# A nanobody against a Methylobacterium DUF6894 protein

## The starting design

The starting design was a 123-residue nanobody modelled against a DUF6894 domain-containing protein from Methylobacterium. All structures and outcomes here were predicted, and none was measured.

Target sequence: MPRFFIDSNDDEFHLRDEEGQEFPDAMAARDAAMMMLPDMAREKIPDGDSRRFCVTVRDQSGTTLYTADLILKGEWKHVGSPSR

Starting nanobody, numbered sequentially along the chain: QVKLEESGGGSVQAGGSLRLSCAASGHIDDDVIYGWFRQVPGKEREGVARIRSIDGKTWYADSVRDRFTISQDNAKNTVYLQMNSLKLEDTAIYYCTLLQRKRGRGYIYEYVWGQGTQVTVSS

In silico complex, binder last:
């Protein structure tokens, strides 16, 4: 089975996967990467108003095959912050 | 440790049907992906069908769409593959898989594989 590498970033911690994992195909690797996004979001929300969660699938040659982003953008409406 | 046991394989004439079962044992998370892959001897494994346990959403390879149906019984941690209108080219070893979060390893997900069950379609 071919080997793929899944990198992740939650705006605080960036992990480059140097070990990799064997998957039967790129779709299986993509599914494994996509399942990480809800977990990363659950652990970090509601910390802060802006955050980007990103996963990247690379093959053994280092080529990026798939990338996915989950973006949080929150804002207070009207002038000033709640603390004012 | 998670283990998968397939059953229901066997021989059938073309046009017939088989139902595969896969029982998962050990700690199974609520949100996992069960799947079926198959392999013809001398060829690479190929994805057949998968189902996400938490919402029941399914995916099928084009070669089996409308003939195969994946389903689950989450109370029993069991997944099924109903195989109808079987063709000679469906002859393969069928593998059950489970994708879930690796315990104690951050957000990392990994596949667990069953031992496989033989399906043979003859004319």
């Amino acid at each position: 089975m071919p080997r793929f590498f899944i990198d992740s970033n939650d705006d605080e911690f960036h992990l480059r996967d140097e070990e990799g994992q064997e998957f039967p195909d790129a779709m299986a690797a993509r599914d494994a990467a996509m399942m990480m996004l809800p977990d990363m979001a659950r652990e970090k929300i509601p910390d802060g108003d802006s955050r980007r969660f990103c996963v990247t699938v690379r093959d053994q040659s280092g080529t990026t095959l798939y990338t996915a982003d989950l973006i949080l953008k929150g804002e207070w409406k009207h002038v000033g912050s709640p603390s004012r | 440790q998670v283990k998968l046991e397939e059953s229901g394989g066997g021989s059938v004439q073309a046009g017939g049907s088989l139902r595969l079962s896969c029982a998962a044992s050990g700690h199974i998370d609520d949100d996992v992906i069960y799947g079926w892959f198959r392999q013809v001897p001398g060829k690479e494994r190929e994805g057949v069908a998968r189902i996400r346990s938490i919402d029941g959403k399914t995916w099928y390879a084009d070669s089996v769409r409308d003939r195969f149906t994946i389903s689950q019984d989450n109370a029993k941690n069991t997944v099924y593959l109903q195989m109808n209108s079987l063709k000679l080219e469906d002859t393969a070893i069928y593998y059950c898989t489970l994708l879930q979060r690796k315990r104690g390893r951050g957000y990392i997900y990994e596949y667990v594989w069953g031992q496989g069950t033989q399906v043979t379609v003859s004319s």

The binder lay along a helical face rich in methionines and acidic residues. Its CDR3 supplied L99, R101, Y107, Y109 and Y111, with I33 of CDR1 and R50 of CDR2 alongside. Framework residues F37 and W113 rested on the target's loop residue P24. Each mutant was compared with the parent sequence, meaning the best design up to that point.

## The CDR3 tyrosines and CDR1

Our model estimated that Y to F at position 111 greatly diminished binding. The tyrosine had packed against the target's F23 and A28 and hydrogen-bonded to the A28 backbone, whereas the mutant had no reliable pose. Phenylalanine lacks only the hydroxyl, which suggested that this group anchored the ring.

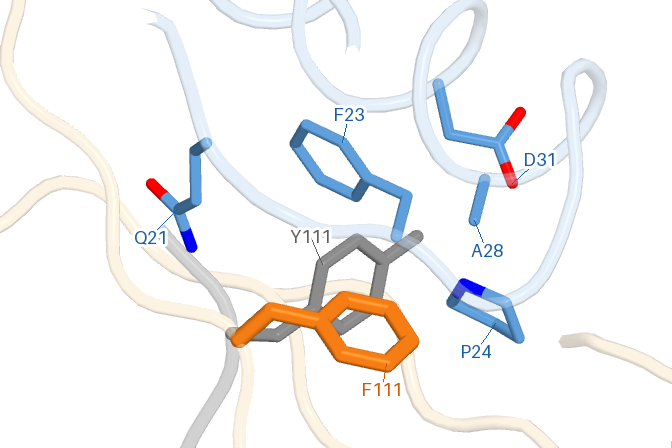
Y to F at position 111 near target F23 and A28, with the old side chain gray, the new one orange and target residues blue. These views use one predicted model apiece and draw its polar contacts as dashes; only those that persist from model to model count as bonds in the text.

Carrying Y to N at position 111, the binder was probably far weaker than the parent sequence. It could not be placed confidently. Asparagine can form hydrogen bonds, but presumably lacked both the reach and the packing surface of tyrosine.

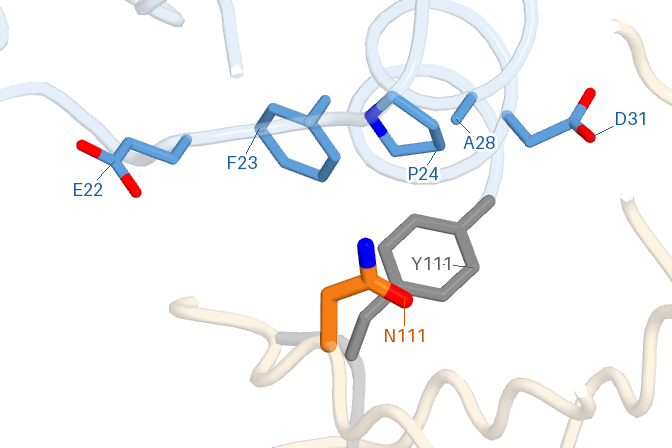
Y to N at position 111 near target F23, P24 and A28.

Y to W at position 109 was flagged as probably looser than the parent sequence. Y109 had lain against the target's A32, M35, M36 and D39, hydrogen-bonding to D39 and, through a backbone contact, to Q21. The pose became uncertain, perhaps because the larger ring fitted poorly and had no hydroxyl for D39.

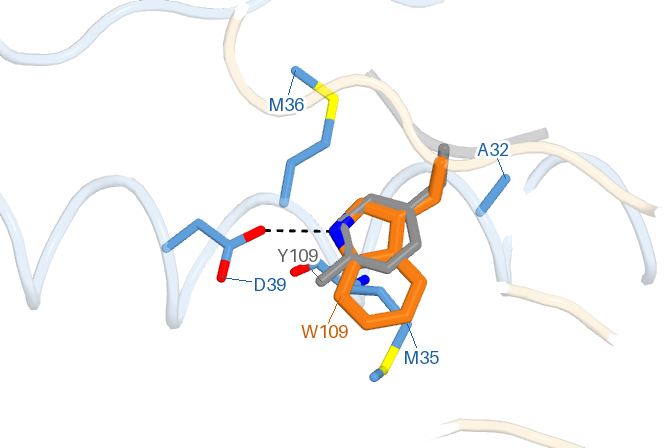
Y to W at position 109 beside target A32, M35, M36 and D39.

Under V to R at position 32, predicted affinity went down. This CDR1 valine had made no consistent target contact, and the mutant had no dependable pose, so the contacts did not explain the loss.

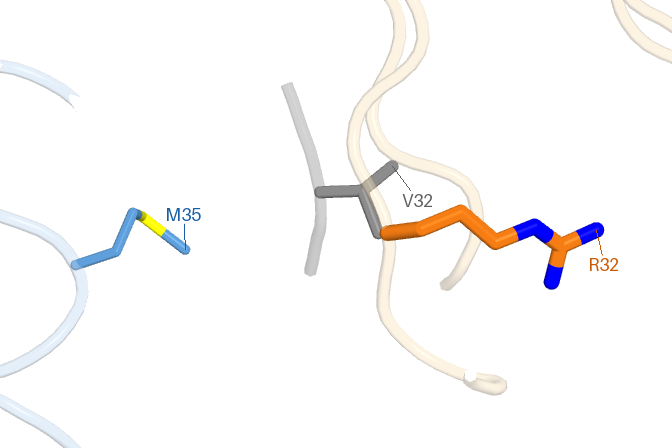
V to R at position 32, shown with target M35.

The model estimated that I to T at position 33 diminished binding. Isoleucine had packed against the target's D31 and M35, while the mutant settled into no clear pose. A smaller, polar side chain likely covered the methionine less well.

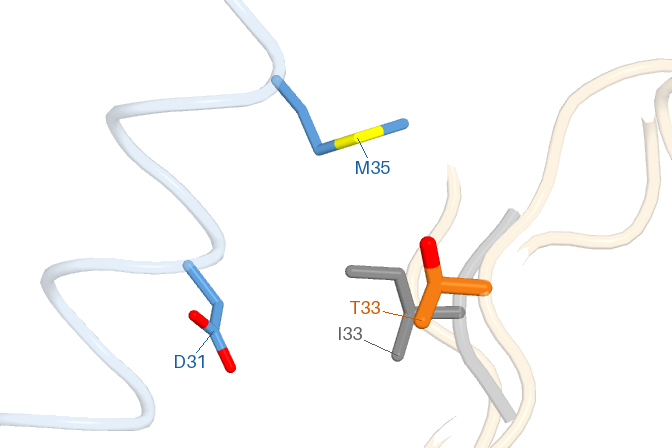
I to T at position 33 beside target D31 and M35.

## CDR2 and the CDR3 loop

Carrying R to N at position 105 in CDR3, the binder probably bound much like the parent sequence, which was kept. Neither side chain touched the target consistently. The binder's Y107 lost a hydrogen bond to target E43, apparently at little cost.

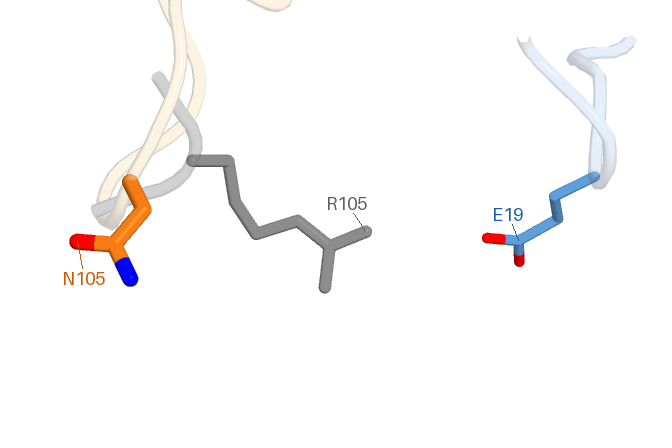
R to N at position 105, shown with target E19.

R to K at position 50 was flagged as probably tighter and became the parent sequence. Arginine had packed on and formed a salt bridge with the target's D31, but sat near the like-charged target R30. Lysine kept the salt bridge and may have eased the repulsion, although it too lay close to R30 in later models.

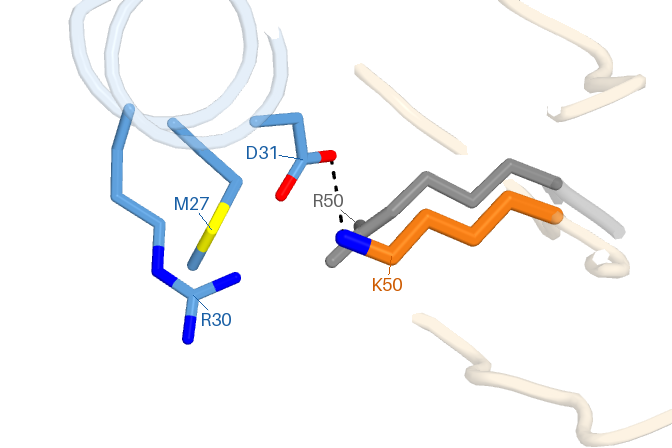
R to K at position 50 beside target M27, R30 and D31.

Under Y to K at position 107, predicted affinity fell sharply. The ring had spread across the target's M36, D39, M40 and E43, and the mutant had no reliable pose. A positive charge near those acids evidently could not replace broad packing on the methionines.

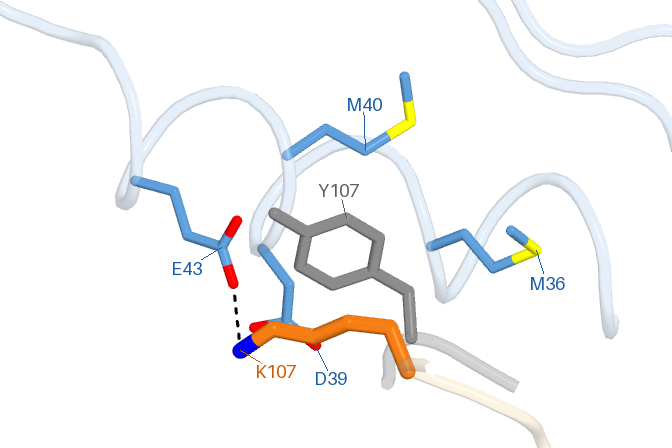
Y to K at position 107 beside target M36, D39, M40 and E43.

The model estimated that D to N at position 31, Y to T at position 107 and Y to R at position 111 together greatly diminished binding. The binder's D31 had only grazed target M35, but both tyrosines had packed against the target. No convincing pose remained. Losing the rings was the likely cause, though no mutation was tested separately.

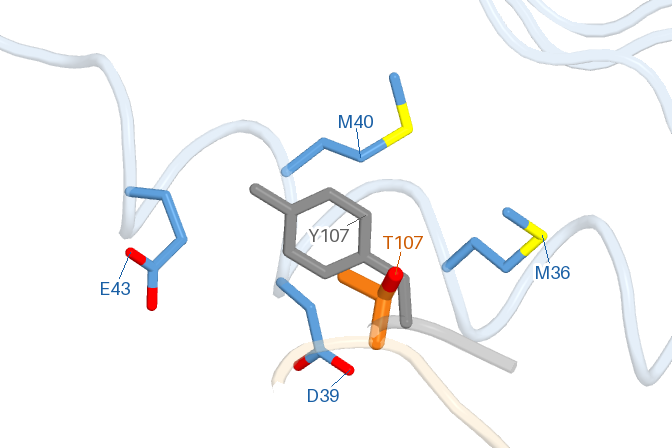
Y to T at position 107, laid onto the earlier design's pose, with target M36, D39, M40 and E43.

Carrying R to P at position 101, the binder was probably weaker than the parent sequence. Arginine had packed against the target's D39 and formed a salt bridge with it, whereas proline scarcely reached it. The lost charge pair was a plausible cause, and proline may also have constrained CDR3.

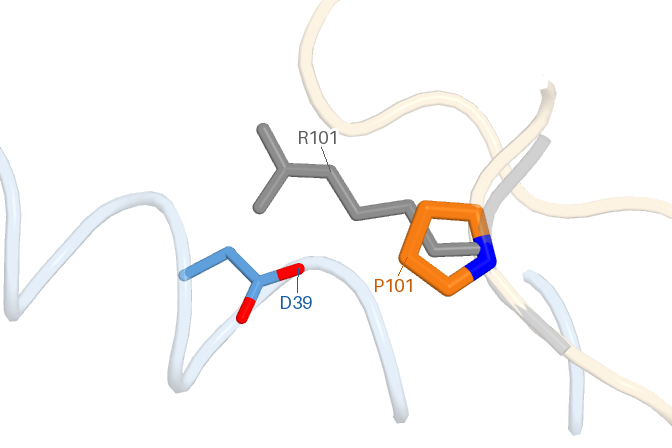
R to P at position 101 beside target D39.

R to M at position 52 was flagged as probably tighter and was carried forward. This CDR2 arginine had only brushed target M35, and methionine made no consistent contact, leaving the gain unexplained. An uncharged side chain may simply have suited the nonpolar surroundings.

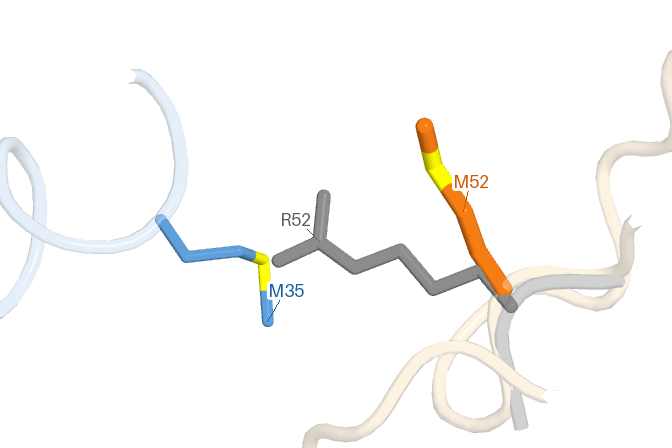
R to M at position 52 near target M35.

Under R to G at position 105, I to V at position 108 and E to T at position 110, predicted affinity went up, and all three joined the parent sequence. Position 105 still made no lasting contact, while 108 and 110 still only grazed the target's Q21. The contacts offered no explanation, and no single mutation could be credited.

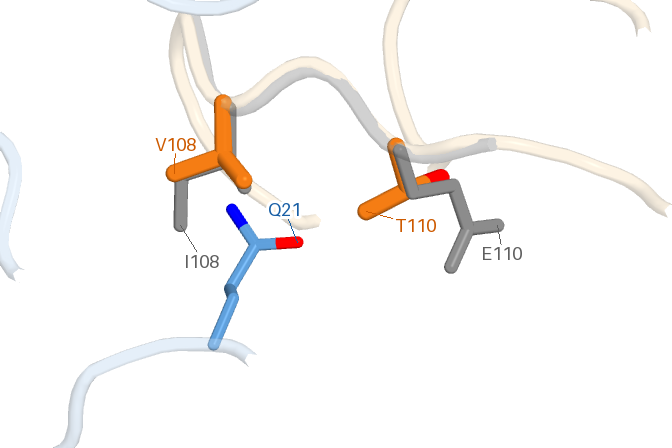
I to V at position 108 and E to T at position 110 near target Q21.

## The target's helical face

The model estimated that Y to D at position 107 greatly diminished binding, and it found no dependable pose. Aspartate gave up the ring that had covered the target's M36 and M40, and its charge was probably unwelcome beside target D39 and E43.

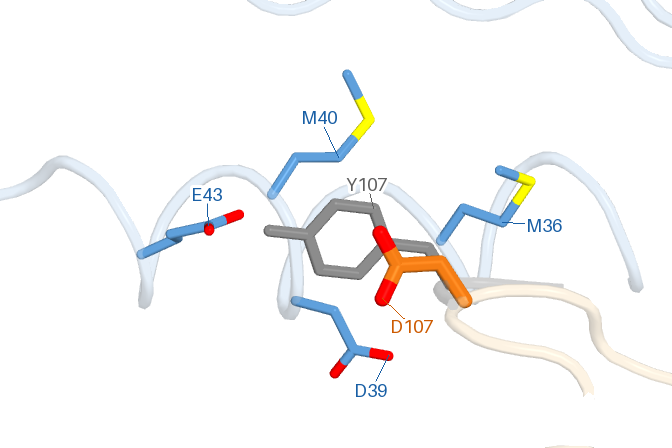
Y to D at position 107 beside target M36, D39, M40 and E43.

Carrying I to L at position 33, R to E at position 101 and Y to G at position 107, the binder was probably far weaker than the parent sequence. The mutations reshaped a contact with target M35, reversed the charge facing target D39 and removed the ring over target M36 and M40. The pose became uncertain, and any of them could have contributed.

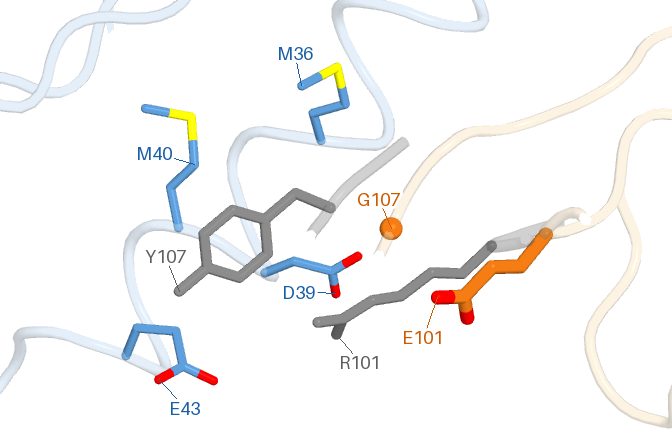
Y to G at position 107 and R to E at position 101, with target M36, D39, M40 and E43.

L to Y at position 99 was flagged as probably much looser than the parent sequence. Leucine had fitted against the target's D31 and A32, but the mutant could not be placed reliably. The space likely could not hold an aromatic ring.

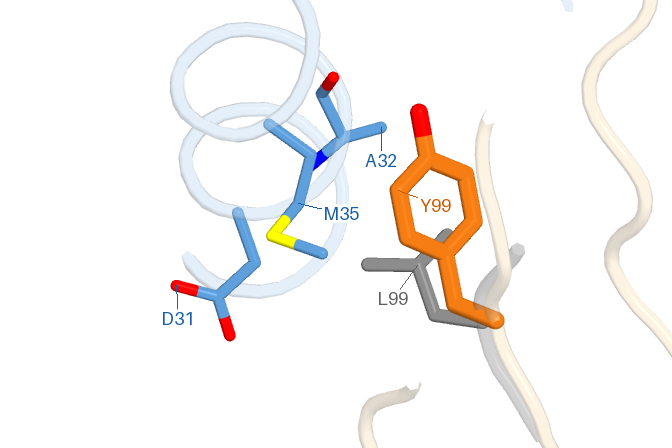
L to Y at position 99, laid onto the earlier design's pose, with target D31, A32 and M35.

Under K to R at position 50, Y to E at position 107 and Y to F at position 109, predicted affinity dropped steeply. R50 kept the salt bridge to target D31 and added packing on it and on M27. However, E107 left the patch around target M36 and M40 and merely brushed Q21, while F109 lost its contacts with target D39. The binder's Y111 also lost its packing on F23 and its bond to A28. New packing by binder I33, F37 and W59 suggested a shifted interface that did not repay these losses.

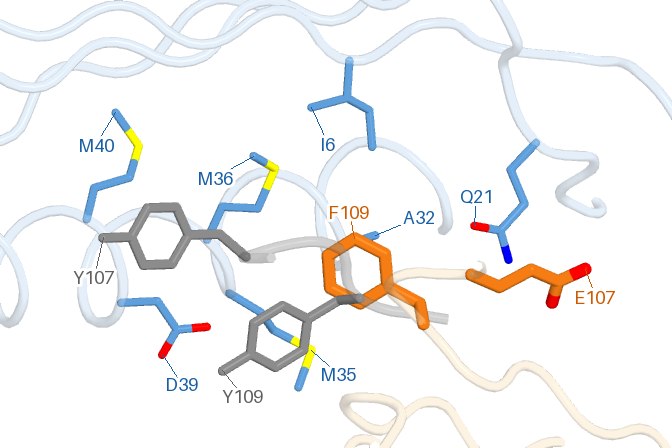
Y to F at position 109 and Y to E at position 107, with target Q21, A32, M35, M36, D39 and M40.

## CDR1 and CDR3 around target M35

The model estimated that D to Y at position 31, Y to S at position 107 and T to S at position 110 together left binding about the same, so the parent sequence stayed. S107 hardly touched target M36, R101 lost its packing on target D39, and position 110 still grazed Q21. Meanwhile Y31, unlike the aspartate, packed on target M35 and P38 and hydrogen-bonded to the M35 backbone, and L99 gained packing on M35. These gains may have offset the missing ring at 107.

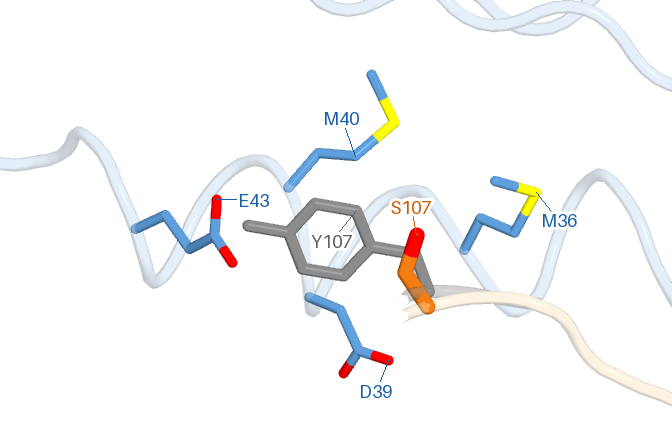
Y to S at position 107 beside target M36, D39, M40 and E43.

Carrying D to K at position 31, the binder was probably stronger than the parent sequence, and the mutation was kept. Where aspartate had only brushed target M35, lysine hydrogen-bonded to its backbone and formed a salt bridge with target D39. The binder's M52 now packed on M35 too. Reversing the charge plausibly suited this acidic part of the helix.

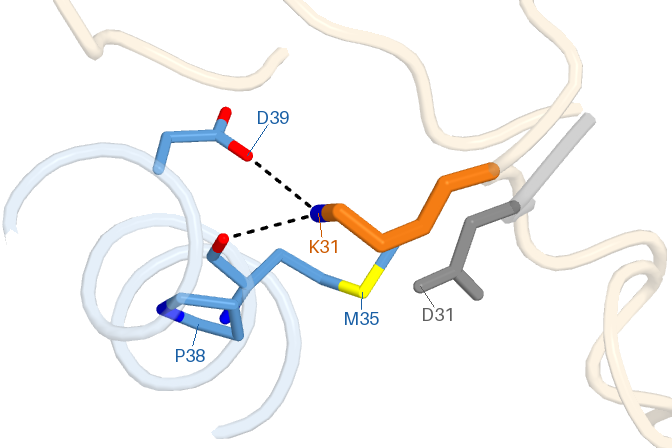
D to K at position 31 beside target M35, P38 and D39.

## The final complex

That last mutant was the best design overall, with a confidently modelled interface and far better predicted binding than the start. Its binder-side changes were K31, K50, M52, G105, V108 and T110.

Final sequence: QVKLEESGGGSVQAGGSLRLSCAASGHIDDKVIYGWFRQVPGKEREGVAKIMSIDGKTWYADSVRDRFTISQDNAKNTVYLQMNSLKLEDTAIYYCTLLQRKRGGGYVYTYVWGQGTQVTVSS

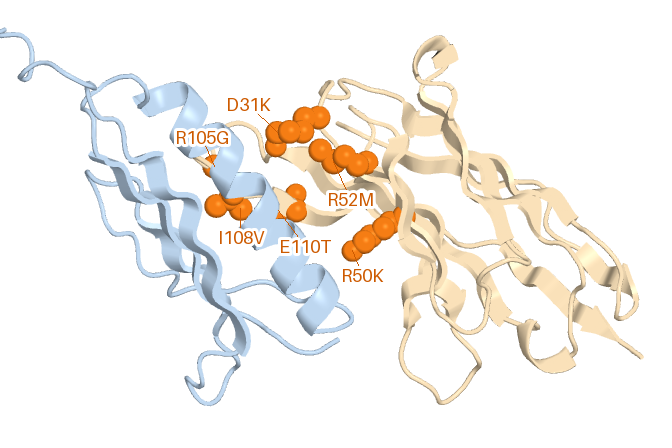
The whole final complex, with the target pale blue, the binder pale orange and side chains that differ from the start as orange spheres.

## What the target wants

The predictions favored three CDR3 tyrosines: Y111 reaching the target's A28 backbone, Y109 lying across A32, M35 and M36 while bonding to D39, and Y107 covering M36 and M40. Only Y107 was replaced without a predicted loss, and only when new contacts formed elsewhere. Nonpolar binder residues completed the packing, with L99 against target D31 and A32, I33 and M52 against M35, and F37 and W113 against P24.

Positive charge was favored where it met a target acid: binder K50 at D31, K31 at D39, and R101 at D39 and E43. Positions 105, 108 and 110 tolerated smaller, uncharged residues. The predictions argued against charged residues at 107, losing the hydroxyl or ring at 111, greater bulk at 99 or 109, arginine at 32, threonine at 33 and proline at 101.